Interviewer: The target is an archaeal DUF91 domain-containing protein: MIKAKLIKHDRYVKELVSLIRPNYDSISTHIFLSNNKRVIGEIDIVAEKNGKIDVFEVKCSYRIYKARQQLRKIKKYLDKPINNFFFYCGSANLLHLINI

The starting design is a 64-residue minibinder: MRRVRLTKRELVQFMFFLRRKGVTDVIFYLRDAERYVDTEDLSDEEFRRLLREFKEELRRRRRR

Where do they meet?

Designer: The binder's first strand and the loops flanking it pair, backbone to backbone, with target Asn93, Leu95 and Leu97. Its first helix lies against target Leu19, Asn23, Tyr24 and Phe86, and binder Asp25 forms a salt bridge with target Arg68. All the structures and binding changes here are computed rather than measured.

Interviewer: With that design as the parent sequence, what is the net effect of Y29F/L30K?

Designer: A net loss in predicted binding. In the parent sequence, Tyr29 rests against target Leu94, and Leu30 touches target Asn93 and pairs with its backbone. The mutant cannot be placed reliably on the target, so I cannot tell whether the missing hydroxyl or the new charge is responsible.

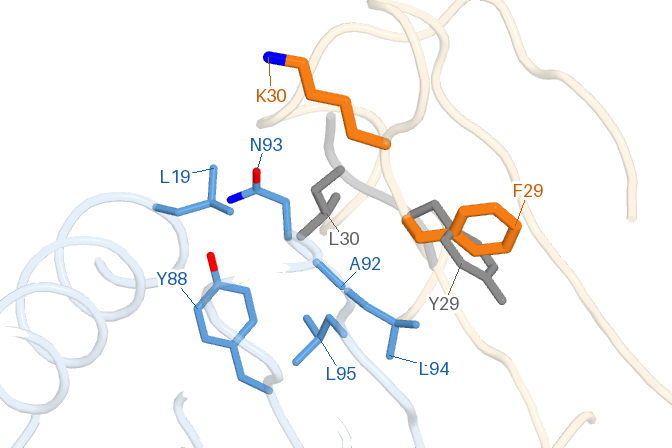
Y29F/L30K is overlaid on the parent pose near target Asn93 and Leu94, with old side chains gray, new ones orange and target residues blue. The close-ups each come from a single predicted structure, whose polar contacts are dashed; the text goes by what most predictions agree on, which may be fewer bonds.

Interviewer: Is the T24K/D25E mutant going to bind worse?

Designer: No, it is predicted to bind far better, and it becomes the parent sequence. In the binder's loop, Thr24 only grazes the target, whereas Lys24 lies against target Asn99. Binder Glu25 keeps the salt bridge to target Arg68, contacts target Ile98 and Asn99, and hydrogen-bonds to the latter's backbone, though Asp25's backbone bond to target Leu97 goes. Longer side chains probably reach this end of the site more easily, but the edits share the credit.

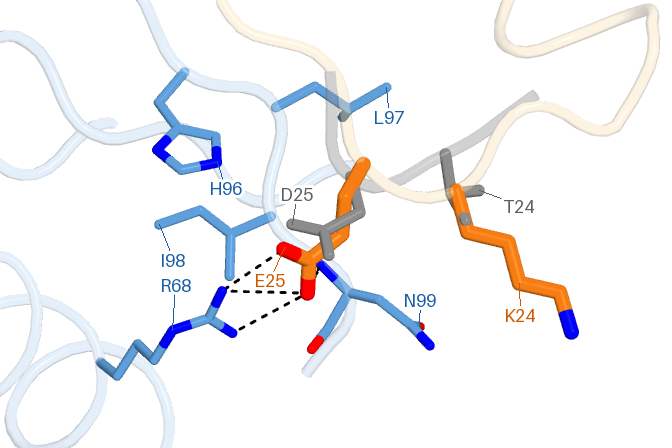
T24K/D25E is shown with target Arg68, Ile98 and Asn99.

Interviewer: M15I/F28Y/R31E would impair recognition of the target. True?

Designer: True, predicted recognition is greatly impaired. In the binder's helix, Met15 touches target Phe86 and Leu95, while Ile15 trades Leu95 for Leu97. Binder Tyr28 keeps the backbone pairing and adds packing with target Leu95, and position 31 stays peripheral. A branched residue at 15 or a hydroxyl at 28 may fit this hydrophobic patch poorly.

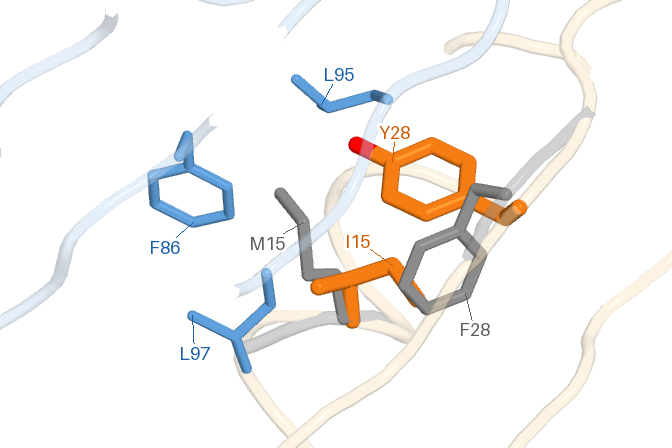
M15I and F28Y are shown with target Phe86, Leu95 and Leu97.

Interviewer: How would you categorise R19T/E25I/R31V for affinity?

Designer: Strongly affinity-reducing, by prediction. In the parent sequence, Arg19 hydrogen-bonds to target Asn84, Glu25 pairs with target Arg68, and Arg31 makes little contact. No dependable complex emerges for the mutant. Isoleucine cannot form the salt bridge, which is one plausible cause.

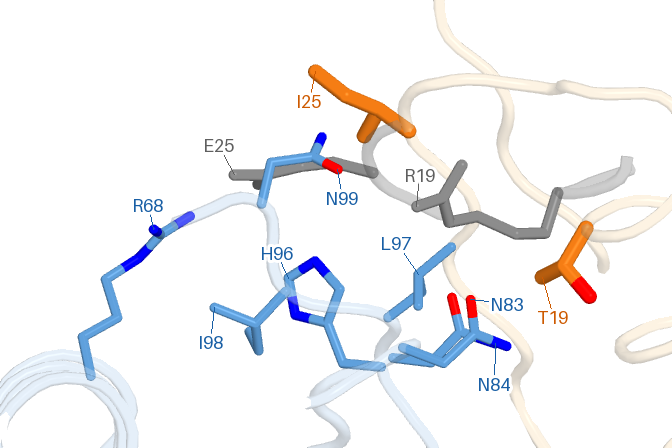
R19T and E25I are shown with target Arg68, Asn84 and Leu97.

Interviewer: Better, worse or a tie for I27V/L30V?

Designer: Worse, by a wide predicted margin. Binder Val27 touches target Leu94 and His96, as isoleucine does. Binder Val30 keeps the backbone pairing with target Asn93 but loses leucine's packing and additional hydrogen bond there. That points tentatively to position 30.

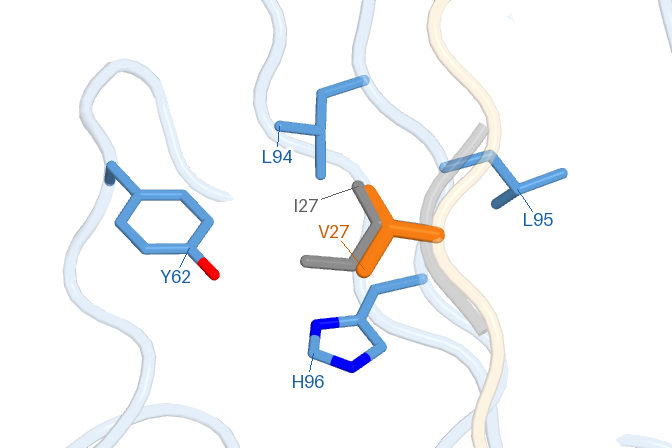
I27V is shown with target Leu94 and His96.

Interviewer: If V26A/L30R were made, would binding suffer?

Designer: Yes, predicted binding would suffer badly. Binder Val26 and Leu30 sit at opposite ends of the paired stretch, against target Leu97 and Asn93 respectively. The mutant has no trustworthy placement, but trimming one hydrophobic side chain and putting a charge in place of the other might loosen both ends.

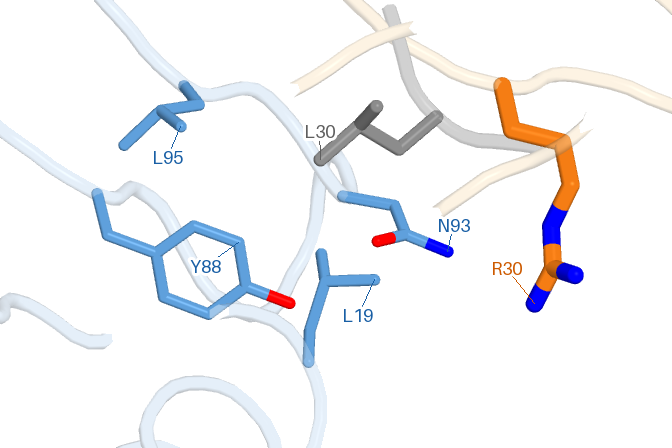
L30R is overlaid on the parent pose near target Leu19, Tyr88 and Asn93.

Interviewer: What is the net effect of I27V/L30V/T39N?

Designer: A large net loss in computed binding. Binder position 39 has no lasting target contact with either side chain, and Val27 still meets target Leu94 and His96. Binder Val30 retains packing with target Asn93 this time, yet again lacks the additional hydrogen bond. New packing by binder Met15 and Phe28 apparently does not compensate.

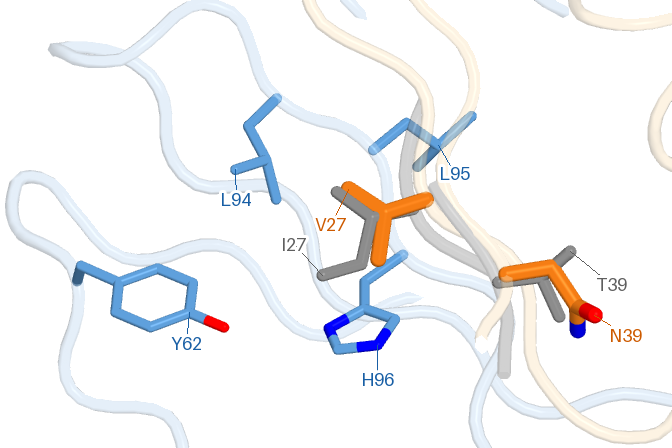
I27V and T39N are shown, with target Leu94 and His96 drawn.

Interviewer: Is R9K/M15V/I27M going to bind worse?

Designer: Yes, far worse in the prediction. Binder Arg9 rests on target Pro22, which Lys9 hardly reaches. Binder Val15 keeps target Phe86 but loses Leu95, while Met27 preserves its position's contacts. Both branched replacements for Met15 lose target Leu95, suggesting that methionine's reach matters, although neither edit comes alone.

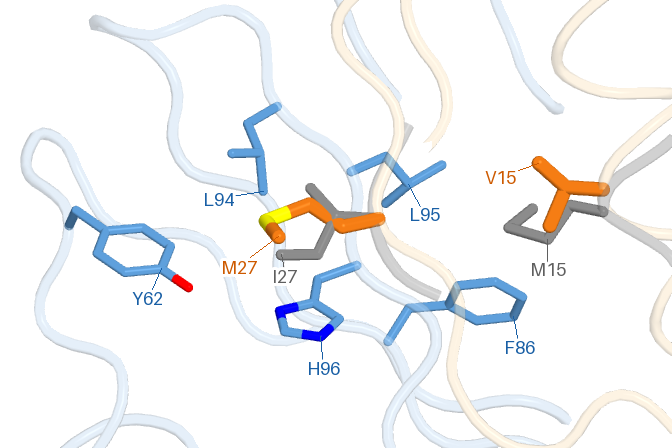
M15V and I27M are shown with target Phe86, Leu94, Leu95 and His96.

Interviewer: Is it true that R9K/Y29D would impair recognition?

Designer: True, modelled recognition falls sharply. Binder Lys9 again gives up target Pro22. Binder Asp29 still touches target Leu94, but it puts a carboxylate where an aromatic ring meets a hydrophobic side chain. That is probably costly, though its effect is entangled with the lysine's.

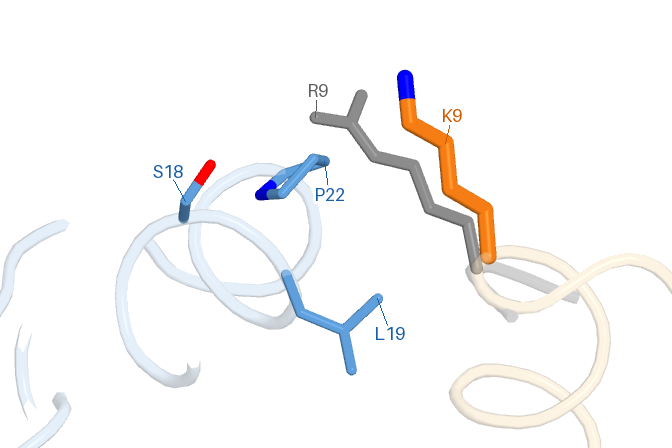
R9K is shown with target Ser18, Leu19 and Pro22.

Interviewer: Is F16K/E25D affinity-enhancing, reducing or neutral?

Designer: It is predicted to be strongly affinity-reducing. Binder Phe16 lies against target Asn23, Tyr24 and Phe86; Lys16 instead hydrogen-bonds to that tyrosine and forms a salt bridge with target Asp54. Binder Asp25 keeps target Arg68 but loses Ile98 and Asn99, and its neighbours Lys24 and Val26 lose packing too. The new polar bonds seem a poor exchange, perhaps because charged groups must shed water to make them.

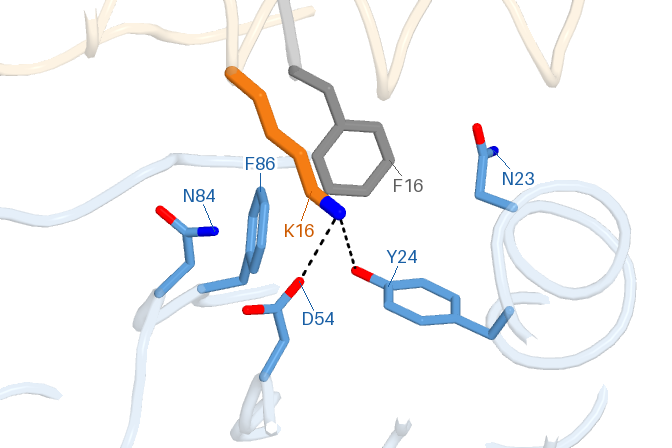
F16K is shown with target Tyr24, Asp54 and Phe86.

Interviewer: Which tag fits Q13V/V26L/L30K: better, worse or tie?

Designer: Worse, with a large predicted drop. In the parent sequence, Gln13 only brushes target Asn23, while Val26 and Leu30 hold target Leu97 and Asn93. The mutant's position is too uncertain to read contacts from. Every mutant so far with a positive charge at binder position 30 shares that problem, always alongside other edits.

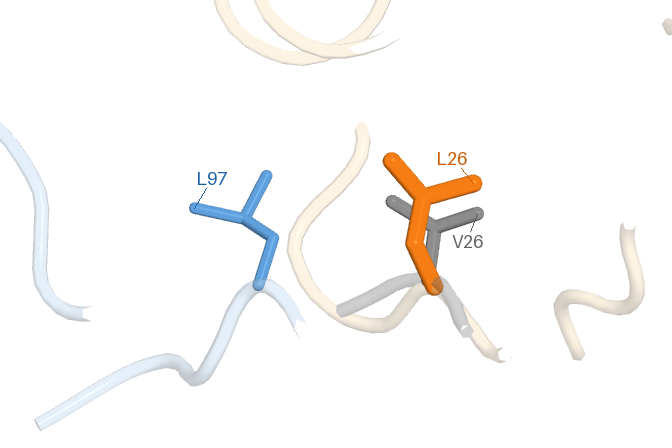
V26L is overlaid on the parent pose beside target Leu97.

Interviewer: Would binding suffer with F16A/E25F?

Designer: Yes, it is expected to suffer severely, and no convincing bound arrangement appears. Alanine removes the binder ring that covers target Asn23, Tyr24 and Phe86, and phenylalanine offers no charge to target Arg68. Either loss could account for the result.

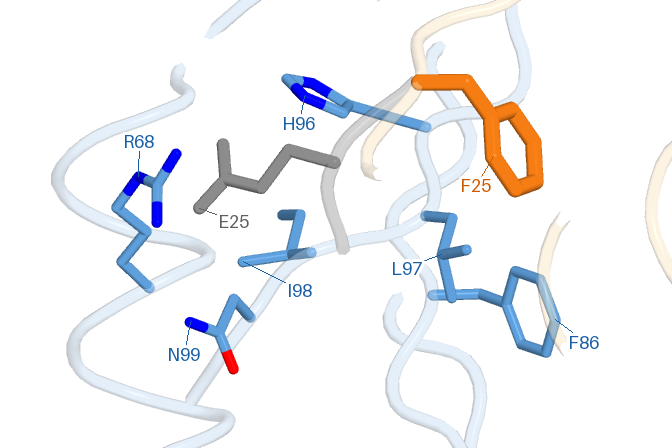
E25F is overlaid on the parent pose near target Arg68, Ile98 and Asn99.

Interviewer: What does V12L/R19A do to binding overall?

Designer: It has essentially no net predicted effect, so the parent sequence stays. Binder Leu12 touches target Leu19 just as valine does. Binder Ala19 loses arginine's hydrogen bond to target Asn84 and its packing with target Asn84 and Leu97. Those contacts may be dispensable, unless the larger leucine offsets their loss.

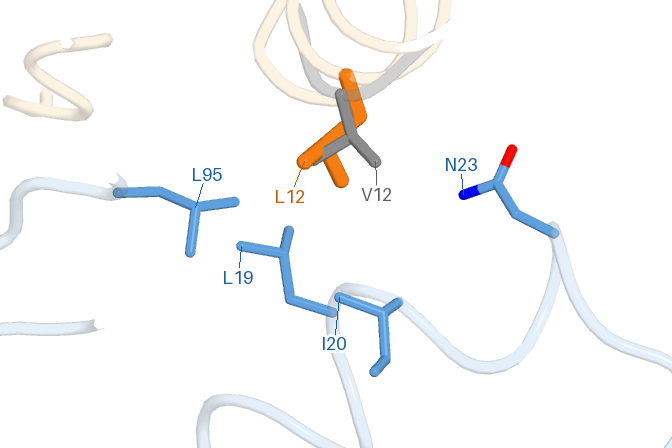
V12L is shown with target Leu19, Ile20 and Asn23.

Interviewer: Will V12R/R31H bind worse?

Designer: Yes, computed binding is far worse. Binder Arg12 keeps valine's contact with target Leu19, hydrogen-bonds to that residue's backbone and to target Asn23, and reaches target Pro22. Binder Arg9 meanwhile loses that proline, and His31 remains marginal. The added contacts do not explain the drop; crowding a charge against a leucine might.

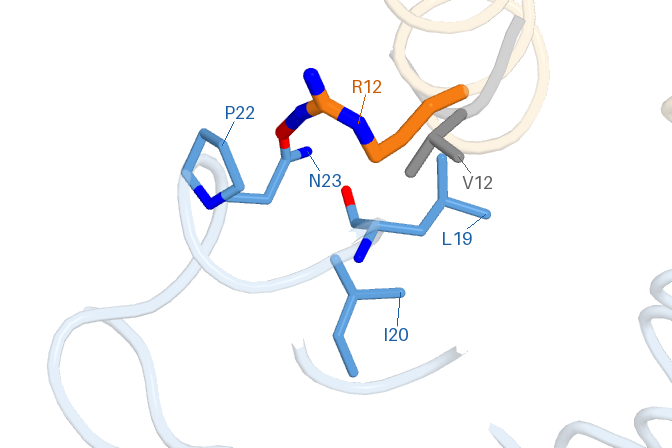
V12R is shown with target Leu19, Pro22 and Asn23.

Interviewer: I27V/F28I would impair recognition. True?

Designer: Not true; predicted recognition improves, and this becomes the parent sequence. Binder Val27 retains target Leu94 and His96, while Ile28 adds packing to its backbone pairing with target Leu95. Binder Met15 gains target His96 and Leu97, and Glu25 gains a hydrogen bond to that histidine, though Arg19 packs less with target Asn84. Isoleucine's branched shape favors strands, which may help at 28. Valine at 27 is evidently tolerable here, deepening the suspicion of L30V earlier.

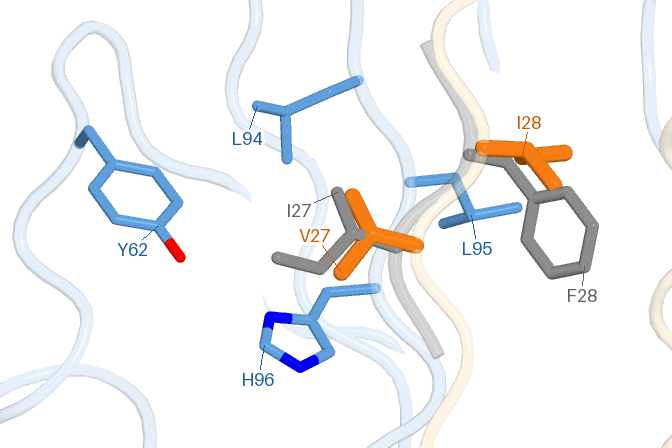
I27V/F28I is shown with target Leu94, Leu95 and His96.

Interviewer: Which affinity category does R9E/Q13L/D41E fall into?

Designer: Affinity-enhancing, as modelled, and it is the new parent sequence. Binder Arg9 touches target Pro22 and, by now, hydrogen-bonds to the backbone of target Ser18; Glu9 lies against target Leu19 instead. Binder Leu13 only skims target Asn23, like glutamine, and position 41 still makes no stable contact. Binder Met15 and Glu25 lose their links to target His96. The contacts offer no clear reason for the gain.

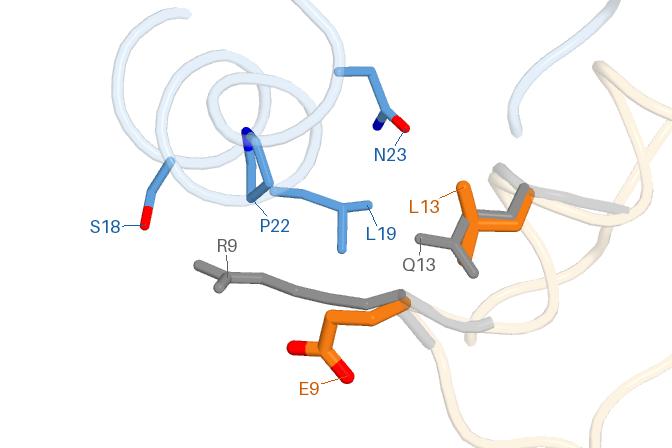
R9E and Q13L are shown with target Ser18, Leu19, Pro22 and Asn23.

Interviewer: And E9L/V23P: better, worse or tie?

Designer: Worse, in the prediction. Binder Leu9 still meets target Leu19, and Pro23, like valine, scarcely reaches target Leu97. The links to target His96 return, but binder Leu30 loses its packing with target Leu19 and a hydrogen bond to target Asn93. Proline may strain the loop, or the charge at 9 may matter.

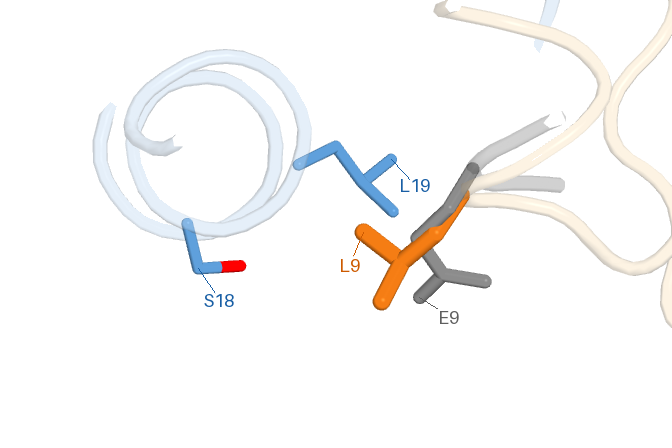
E9L is shown with target Ser18 and Leu19.

Interviewer: Which design is best overall?

Designer: The one carrying R9E/Q13L/T24K/D25E/I27V/F28I/D41E, which has a confidently modelled interface and is predicted to bind far better than the start: MRRVRLTKEELVLFMFFLRRKGVKEVVIYLRDAERYVDTEELSDEEFRRLLREFKEELRRRRRR

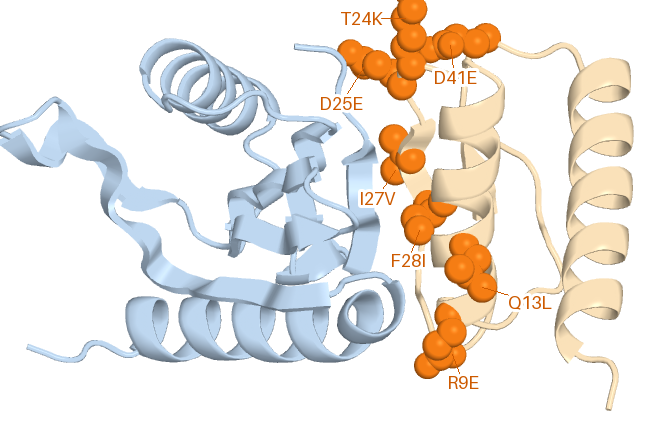
The final complex is shown with the target pale blue, the binder pale orange and side chains that differ from the start as orange spheres.

Interviewer: What does this target want from a binder?

Designer: The predictions favor a strand paired along target Asn93 to Leu97, with branched hydrophobic residues at binder positions 26 to 28, followed by Tyr29 and Leu30. In the preceding loop they favor the long side chains of Lys24 and Glu25, which reach target Asn99 while the glutamate pairs with target Arg68. On the binder's helix, they favor valine or perhaps leucine at 12 against target Leu19, with flexible Met15 and aromatic Phe16 around target Phe86. Binder Glu9 belongs to a favorable combination, while Arg19 looks negotiable.

They disfavor replacing binder Leu30 or Glu25, shortening Met15, and putting charges at 12, 16 or 29, even where new hydrogen bonds appear. Since every mutant combines edits, each of these preferences remains an inference.